Engineer: The target is a bacterial EfeO-type cupredoxin-like domain-containing protein, possibly just one domain of it: MLGSDGDGTGSGETVHLNIPANASDRLAKGRDVPQIPDRITGTVGDTLLIRNRDRSTQVVAGYPISPGQTLRIPLNRAGNYETTCTAHADDSIEMVISE

The starting antibody Fv, numbered sequentially along its heavy (H:) and light (L:) chains, is: VH: QVQLVQSGAEVKKPGASVKVSCKASGYTFEAYPIHWVRQAPGQGLEWIGEFFALFDAANYNEKFKSKATMTVDTSTNTAYMELSSLRSEDTAVYYCASAIYSKRAGYFYYWGQGTLVTVSS VL: DIQMTQSPSSLSASVGDRVTITCSASSSISSVYWYQQKPGKAPKLLIYDTSKLQSGVPSRFSGSGSGTDYTFTISSLQPEDIATYYCQQAFNNYWTFGQGTKVEIK

Modelled complex:
């Protein structure tokens, strides 16, 4: 499927999210990983690009992301979502995707 | 407990289409991507692609972009893969799989039991 | 496309033997997964992130490697380890599997 039918959008933005190499060390000490925000915002047609530079698998947006892996998620559906994020103490992150 | 239960075996003629289903239970279906993998008789594993219902996002192996269409029905927690223009080399067992995170166990890959699709004249 | 080449294609060993399987990537990658598949069954993940054992997997299984060269080892082969083993990479959202290594008991 190309872009979403009916939205008529052209190019979208890329939302970058980098899991730092020290993420596991910070989480083991009960600290936040500040490079991972409490909320990801975007619009339909954007791409969420996640790179994991940490030595351990981290879960972001419900996706397990291996060390060194890059994940590209097309944001094709508007809404407010709570998704899994191991970089936060409550294992969740808010995602707000507008039309 | 997490389960992925696939539809039964199919026998098709060349040129036909088939739609394989994968019904999920035991977790929040739309919050995790579903992968599809095939295995021809006596052969290795071949990744077809993944679909993430929450984002309506698909990522296909380029080899399968014109062959496979992945969809979901969140009201029944079921993933579908349709294969079009079937040829004899499409004969394979087709698997669905998902990686589910839990706080206790981390993440696990769960696999369906597989669906044999046989394409013969 | 990153190709994964396993060696050997098959092997036969005695109970208690150390078994080693290698997997080479066509270009540098950061980690591999190792799966076990028994006849008529779906694959089972044994090792993720190159060297980390999945929950419930016996410690006789191990993995190591970096760059293009990765190794999977069964330290003391058991009868229940008769299976085909696959390496897999997931770099850049694409899964690529090795062709498999069939392990049998003499």
């Amino acid at each position: 499927m190309l872009g979403s039918d009916g939205d008529g959008t052209g190019s979208g933005e890329t939302v970058h999210l980098n899991i730092p190499a020290n993420a596991s060390d910070r989480l083991a000490k009960g600290r936040d990983v500040p490079q991972i925000p409490d909320r990801i915002t975007g619009t339909v047609g954007d791409t969420l690009l996640i790179r994991n530079r940490d030595r351990s698998t981290q879960v972001v947006a419900g996706y397990p992301i291996s060390p060194g892996q890059t994940l590209r998620i097309p944001l094709n559906r508007a809404g407010n979502y709570e998704t899994t994020c191991t970089a936060h103490a409550d294992d969740s992150i808010e995602m707000v995707i507008s039309e | 407990q997490v389960q992925l239960v696939q539809s039964g075996a199919e026998v098709k003629k060349p040129g036909a289409s088939v739609k394989v289903s994968c019904k999920a239970s035991g977790y929040t279906f739309e919050a995790y991507p579903i992968h599809w993998v095939r295995q021809a008789p006596g052969q290795g594993l071949e990744w077809i692609g993944e679909f993430f219902a929450l984002f309506d996002a698909a990522n296909y192996n380029e080899k399968f972009k014109s062959k496979a269409t992945m969809t979901v029905d969140t009201s029944t927690n079921t993933a579908y893969m349709e294969l079009s223009s079937l040829r004899s080399e499409d004969t394979a067992v087709y698997y669905c799989a998902s990686a589910i995170y839990s706080k206790r166990a981390g993440y696990f890959y769960y696999w369906g039991q597989g669906t044999l699709v046989t394409v013969s004249s | 496309d990153i190709q994964m080449t396993q060696s050997p294609s098959s092997l036969s060993a005695s109970v208690g033997d150390r078994v080693t399987i290698t997997c080479s990537a066509s270009s540098s990658i950061s980690s591999v997964y190792w799966y076990q598949q028994k006849p008529g069954k779906a694959p089972k993940l044994l090792i993720y992130d190159t060297s980390k054992l999945q929950s419930g997997v016996p410690s006789r299984f191990s993995g190591s490697g970096s760059g293009t060269d990765y190794t999977f080892t069964i330290s003391s082969l058991q009868p229940e380890d008769i299976a085909t083993y696959y390496c897999q990479q997931a770099f850049n959202n694409y899964w690529t599997f090795g062709q498999g290594t069939k392990v049998e008991i003499k």

Analyst: All the structures and binding effects here are predicted by a model, not measured at the bench.

Engineer: The first candidate is L:N92->D in CDR-L3, where the asparagine only grazes target T70. What happens?

Analyst: Computed binding is essentially unchanged, so the starting design remains the template, our best so far. The aspartate finds no lasting partner, which suggests this position contributes little.

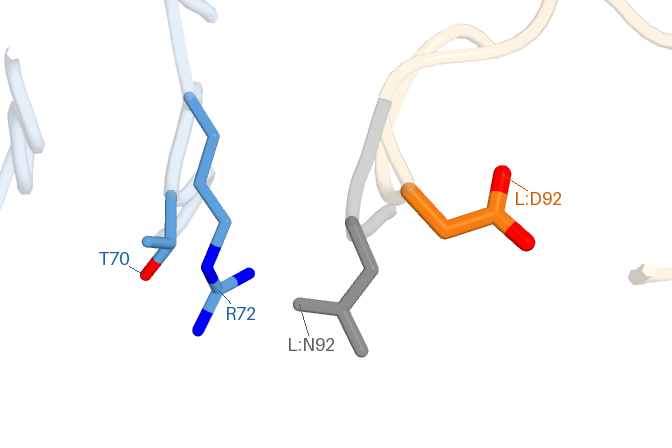
L:N92->D beside target T70 and R72, with the old side chain gray, the new one orange and target residues blue. Throughout, dashed lines are the polar contacts of just the one model drawn; a bond that most other predictions lack is treated as absent in the text.

Engineer: What about H:F55->W in CDR-H2 with H:Y107->L in CDR-H3?

Analyst: H:F55 rests on target A61, I73, L75 and M95, and H:Y107 on target T57 and P64. Predicted affinity rises, and this becomes the template. The tryptophan leaves target A61 but adds Y81 and I97, while the leucine sits on target V59 and P64. Both plausibly suit these hydrophobic strand surfaces, though this candidate cannot divide the credit.

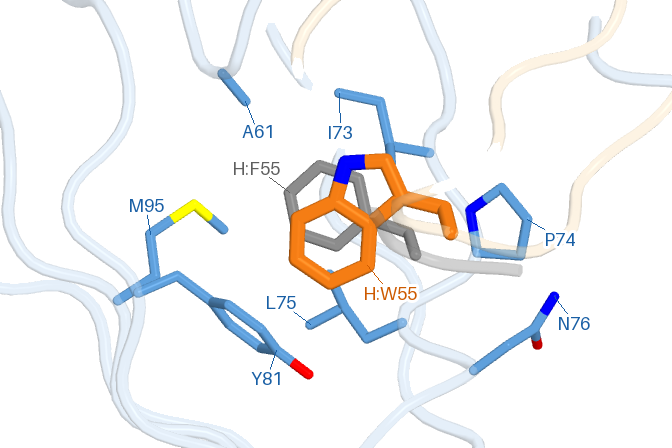
H:F55->W with target A61, I73, P74, L75, N76, Y81 and M95.

Engineer: L:F91 in CDR-L3 lies against target Q69. How does L:F91->T fare?

Analyst: It is level by the score, and the template stays. Threonine keeps that contact and adds a hydrogen bond to the same glutamine, perhaps making up for the lost ring.

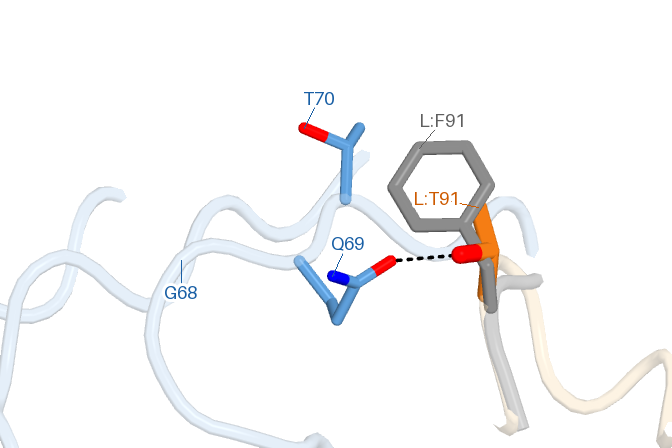
L:F91->T with target G68, Q69 and T70.

Engineer: Suppose H:L107->F is combined with L:N92->D.

Analyst: The leucine covers target V59 and P64, and the asparagine brushes target M1, Q69, T70 and L71. Predicted affinity holds steady, so neither edit is kept. Phenylalanine retains only target P64, and the aspartate again has no stable partner.

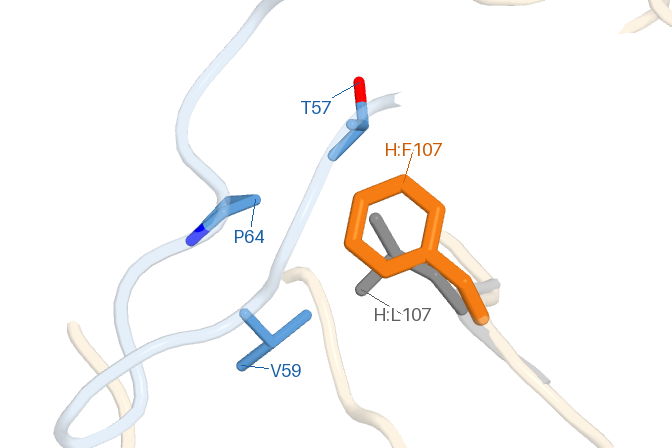
H:L107->F with target T57, V59 and P64.

Engineer: L:D49 in CDR-L2 hydrogen-bonds to target T57, including its backbone, and touches target P67. What does L:D49->K do?

Analyst: Computed binding goes down sharply. Lysine makes no lasting contact, and L:S30, L:Y33 and L:K52 also lose hydrogen bonds to the target. A long, positive side chain cannot accept hydrogen bonds as aspartate does, which probably unsettles this polar patch.

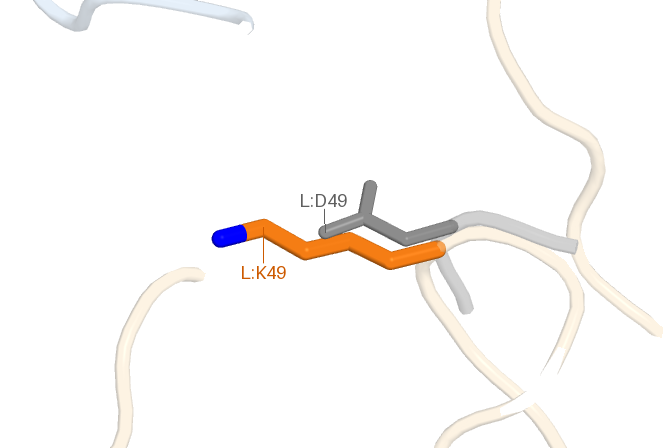
L:D49->K, with the old binder laid onto the new pose and no target residue close enough to draw.

Engineer: And L:A90->Y in CDR-L3, where alanine makes a backbone hydrogen bond to target Q69?

Analyst: This candidate is superior by the score and becomes the template. Tyrosine keeps that bond and reaches target P64. Aromatic rings pack well against proline, which likely outweighs the contacts that L:F91 and L:N93 lose with target Q69.

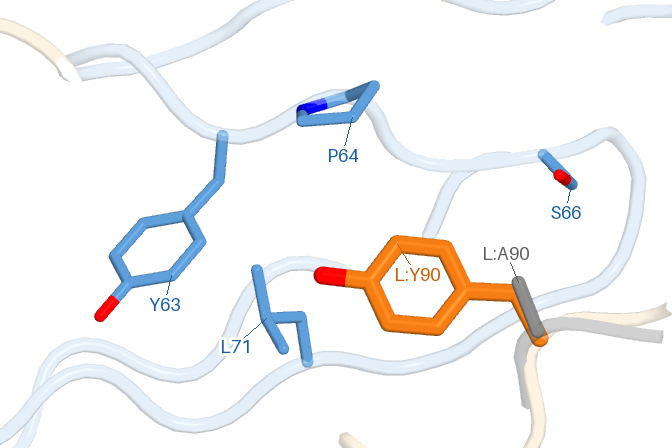
L:A90->Y with target Y63, P64, S66 and L71.

Engineer: Now take H:S102->D in CDR-H3 together with L:Y90->A.

Analyst: The serine has no regular partner, while the tyrosine holds target P64 and Q69. Predicted affinity falls. The aspartate finds no partner either, and alanine merely skims target S66 and Q69. Losing the ring is the likely cause, given the previous candidate, though the added charge may contribute.

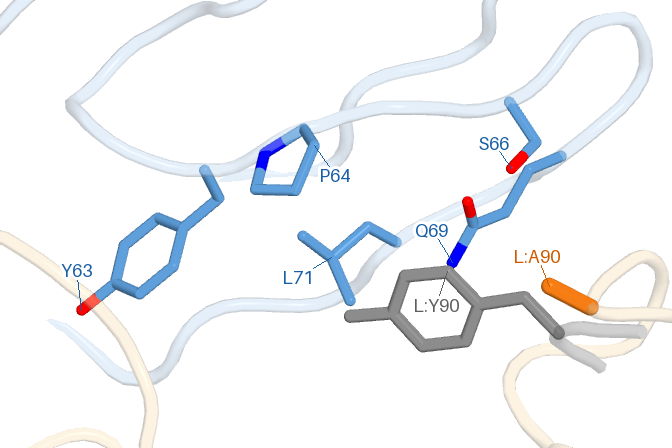
L:Y90->A with target Y63, P64, S66, Q69 and L71.

Engineer: H:A31 in CDR-H1 only brushes target A61 and G62. What comes of H:A31->G?

Analyst: Computed binding hardly moves, and the template stands. The pose shifts: glycine's backbone hydrogen-bonds to target T83, while H:W55 leaves target L75 and Y81. Gains and losses seem to cancel.

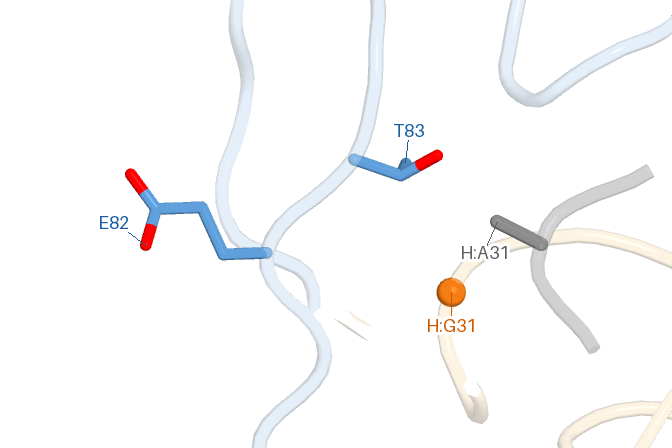
H:A31->G with target E82 and T83.

Engineer: How about H:Y32->L in CDR-H1 plus H:L107->R?

Analyst: H:Y32 lies on target G62 and hydrogen-bonds to target T84, and H:L107 covers target V59 and P64. The pair is far inferior by the score. Leucine cannot make the tyrosine's side-chain hydrogen bonds and hardly reaches the target, while arginine loses target V59 and brings charge to a hydrophobic spot. Either could be responsible.

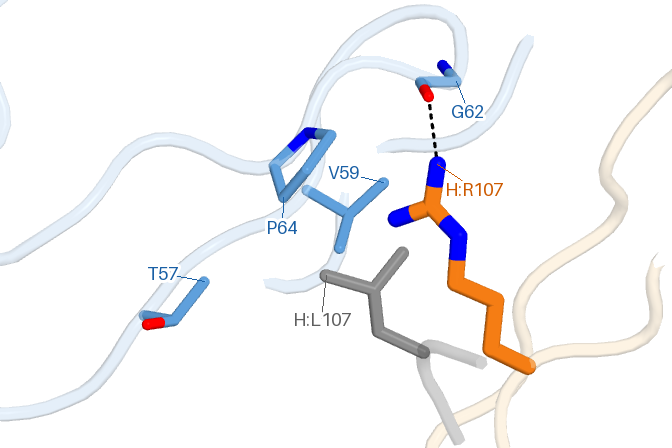
H:L107->R with target T57, V59, G62 and P64.

Engineer: Does H:L107->I, swapping the leucine on target V59 and P64 for its isomer, make a difference?

Analyst: Computed binding goes down. Isoleucine trades target P64 for T57, and H:Y32 loses its hydrogen bond to target T84. Branching nearer the backbone may fit less well here.

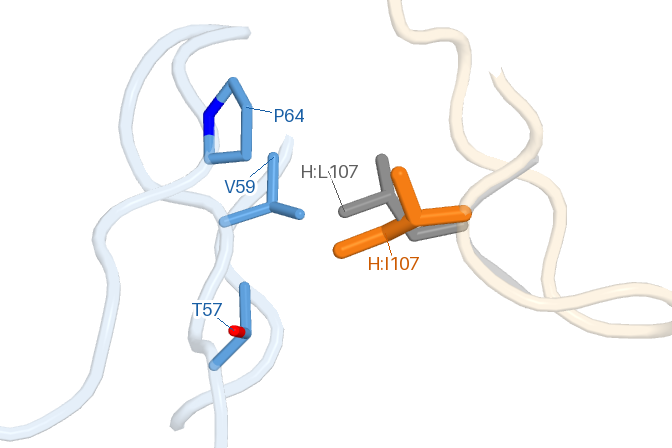
H:L107->I with target T57, V59 and P64.

Engineer: What if H:A31->Q comes with H:W55->Q?

Analyst: The alanine grazes target A61 and G62, and the tryptophan spans target I73, L75, Y81, M95 and I97. Predicted affinity falls. H:Q31 hydrogen-bonds to the backbone of target E82, and H:Q55 to that of target N76 and R77, but of the hydrophobic contacts only target L75 remains. The new bonds probably cannot replace that packing, though neither edit is isolated.

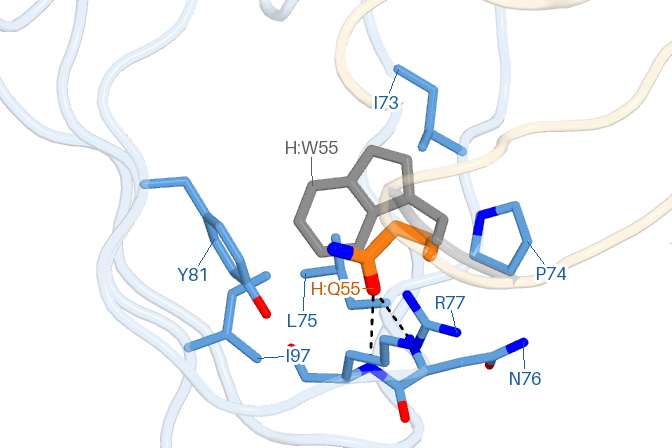
H:W55->Q with target I73, P74, L75, N76, R77, Y81 and I97.

Engineer: And H:L107->M, again replacing the leucine on target V59 and P64?

Analyst: It is inferior by the score. Methionine keeps only target V59, so hydrophobicity alone is apparently not enough.

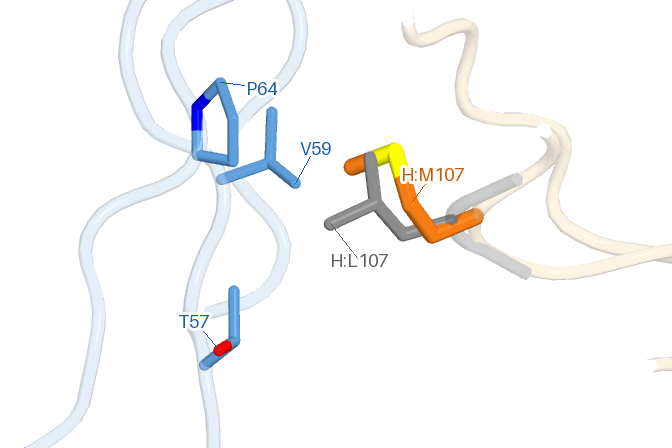
H:L107->M with target T57, V59 and P64.

Engineer: Consider H:A53->V in CDR-H2 alongside H:L107->I.

Analyst: The alanine just reaches target R77, and the leucine sits on target V59 and P64. Predicted affinity stays about the same, so the template remains. Valine still only grazes target R77, and isoleucine again takes target T57 and V59. Since isoleucine alone was inferior, valine may compensate indirectly, as H:F52 and H:W55 now meet target P74.

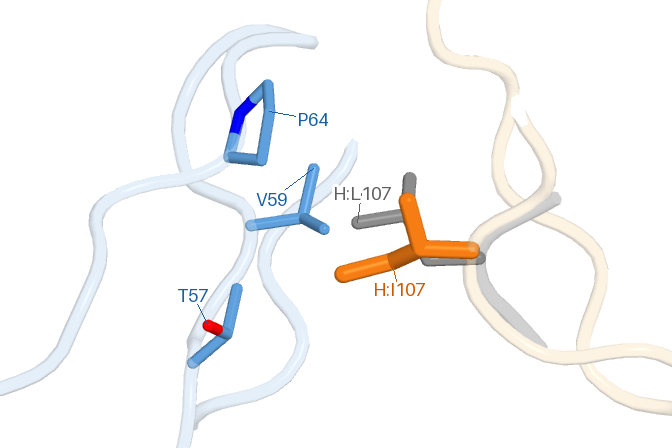
H:L107->I with target T57, V59 and P64.

Engineer: H:L54 in CDR-H2 rests on target Y81, and its backbone hydrogen-bonds to target R77. What follows from H:L54->S?

Analyst: Computed binding goes down. Serine scarcely reaches either residue, and H:W55 loses target I97. A small polar side chain probably leaves this hydrophobic surface poorly covered.

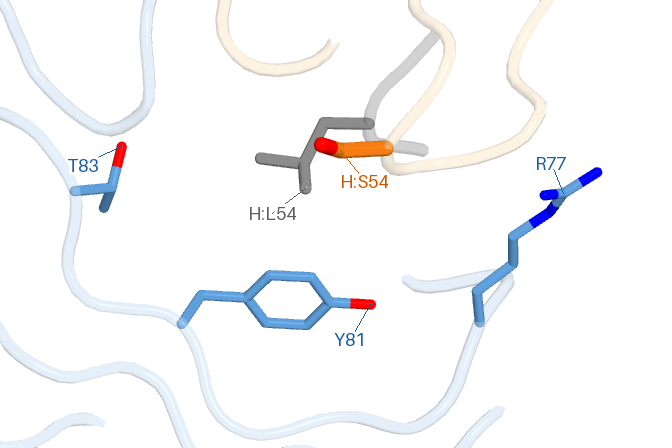
H:L54->S with target R77, Y81 and T83.

Engineer: What about H:L107->Y, putting the original tyrosine back on target V59 and P64 in place of leucine?

Analyst: Predicted affinity falls, which supports leucine in its own right. Tyrosine touches both residues and target T57 as well, so the contacts do not explain the preference.

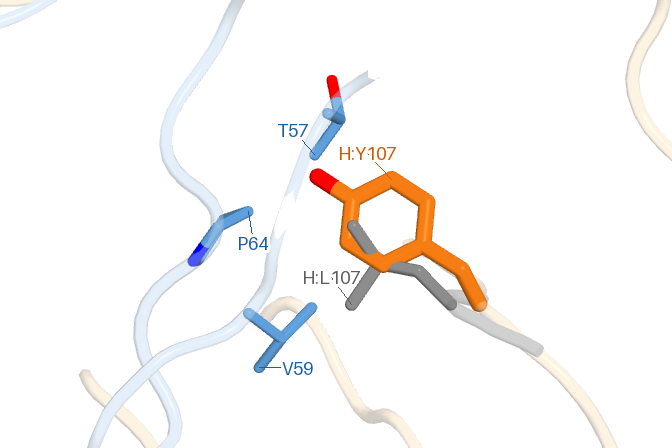
H:L107->Y with target T57, V59 and P64.

Engineer: H:A99 in CDR-H3 lightly touches target G62 and P64. How does H:A99->G turn out?

Analyst: Computed binding goes up, giving a new template. Glycine only grazes target G62, but the pose shifts. H:E30 meets target Y81, and H:A31 packs against target T83 with a backbone hydrogen bond, while H:W55 leaves target I73 and L75. Removing the methyl group may let the loops settle differently, though H:A31->G made some similar contacts without a gain.

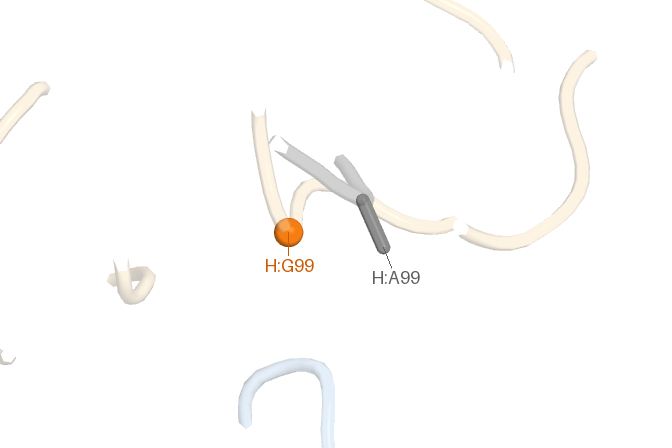
H:A99->G, with the old binder laid onto the new pose and no target residue close enough to draw.

Engineer: And H:Y109->F in CDR-H3, where the tyrosine has no lasting target contact?

Analyst: Predicted affinity falls steeply. Phenylalanine just brushes target P64, and the pose shifts again, undoing the contacts of H:E30 and H:A31 with target Y81 and T83. The hydroxyl may support the binder's own loop arrangement, but target contacts cannot establish that.

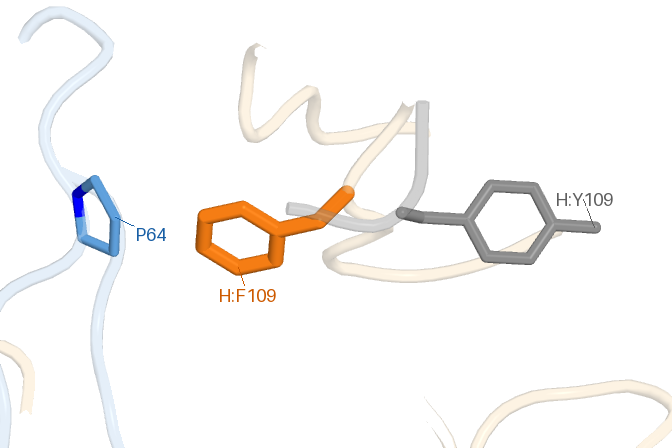
H:Y109->F near target P64, with the old binder laid onto the new pose.

Engineer: Which design comes out best overall?

Analyst: The template carrying H:F55->W, H:Y107->L, L:A90->Y and H:A99->G. It is far superior to the start by the score, and its interface is confidently predicted. Its sequence is: VH: QVQLVQSGAEVKKPGASVKVSCKASGYTFEAYPIHWVRQAPGQGLEWIGEFFALWDAANYNEKFKSKATMTVDTSTNTAYMELSSLRSEDTAVYYCASGIYSKRAGLFYYWGQGTLVTVSS VL: DIQMTQSPSSLSASVGDRVTITCSASSSISSVYWYQQKPGKAPKLLIYDTSKLQSGVPSRFSGSGSGTDYTFTISSLQPEDIATYYCQQYFNNYWTFGQGTKVEIK

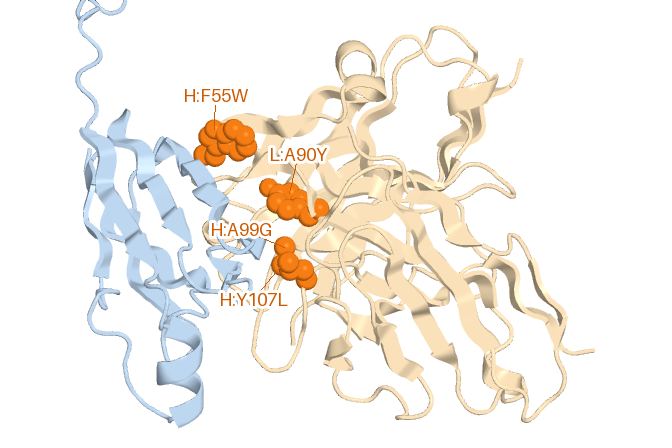
The whole final complex, with the target pale blue, the binder pale orange and the side chains that differ from the start as orange spheres.

Engineer: So what does this target want from a binder?

Analyst: The predictions favor hydrophobic cover on its strands. Around target P64, that means leucine at H:107 and tyrosine at L:90, beside L:W95. In CDR-H2 they favor large nonpolar side chains: in the final pose H:F52 covers target A61, Y63 and I73, H:L54 covers target L75, Y81 and M95, and H:W55 lies on target P74.

Hydrogen bonds surround that packing, from H:E50 to target Y63, from the CDR-H2 backbone to target N76 and R77, and from H:A31, H:Y32 and H:Y101 to target T83 and T84. The predictions also favor glycine at H:99 and tyrosine at H:109, apparently for their effect on the pose.

They argue against lysine at L:49, serine at H:54 and phenylalanine at H:109, and against isoleucine, methionine or tyrosine as lone replacements for H:L107. Glutamine at H:55, leucine at H:32 and arginine at H:107 look unfavorable too, though each appears only alongside another edit.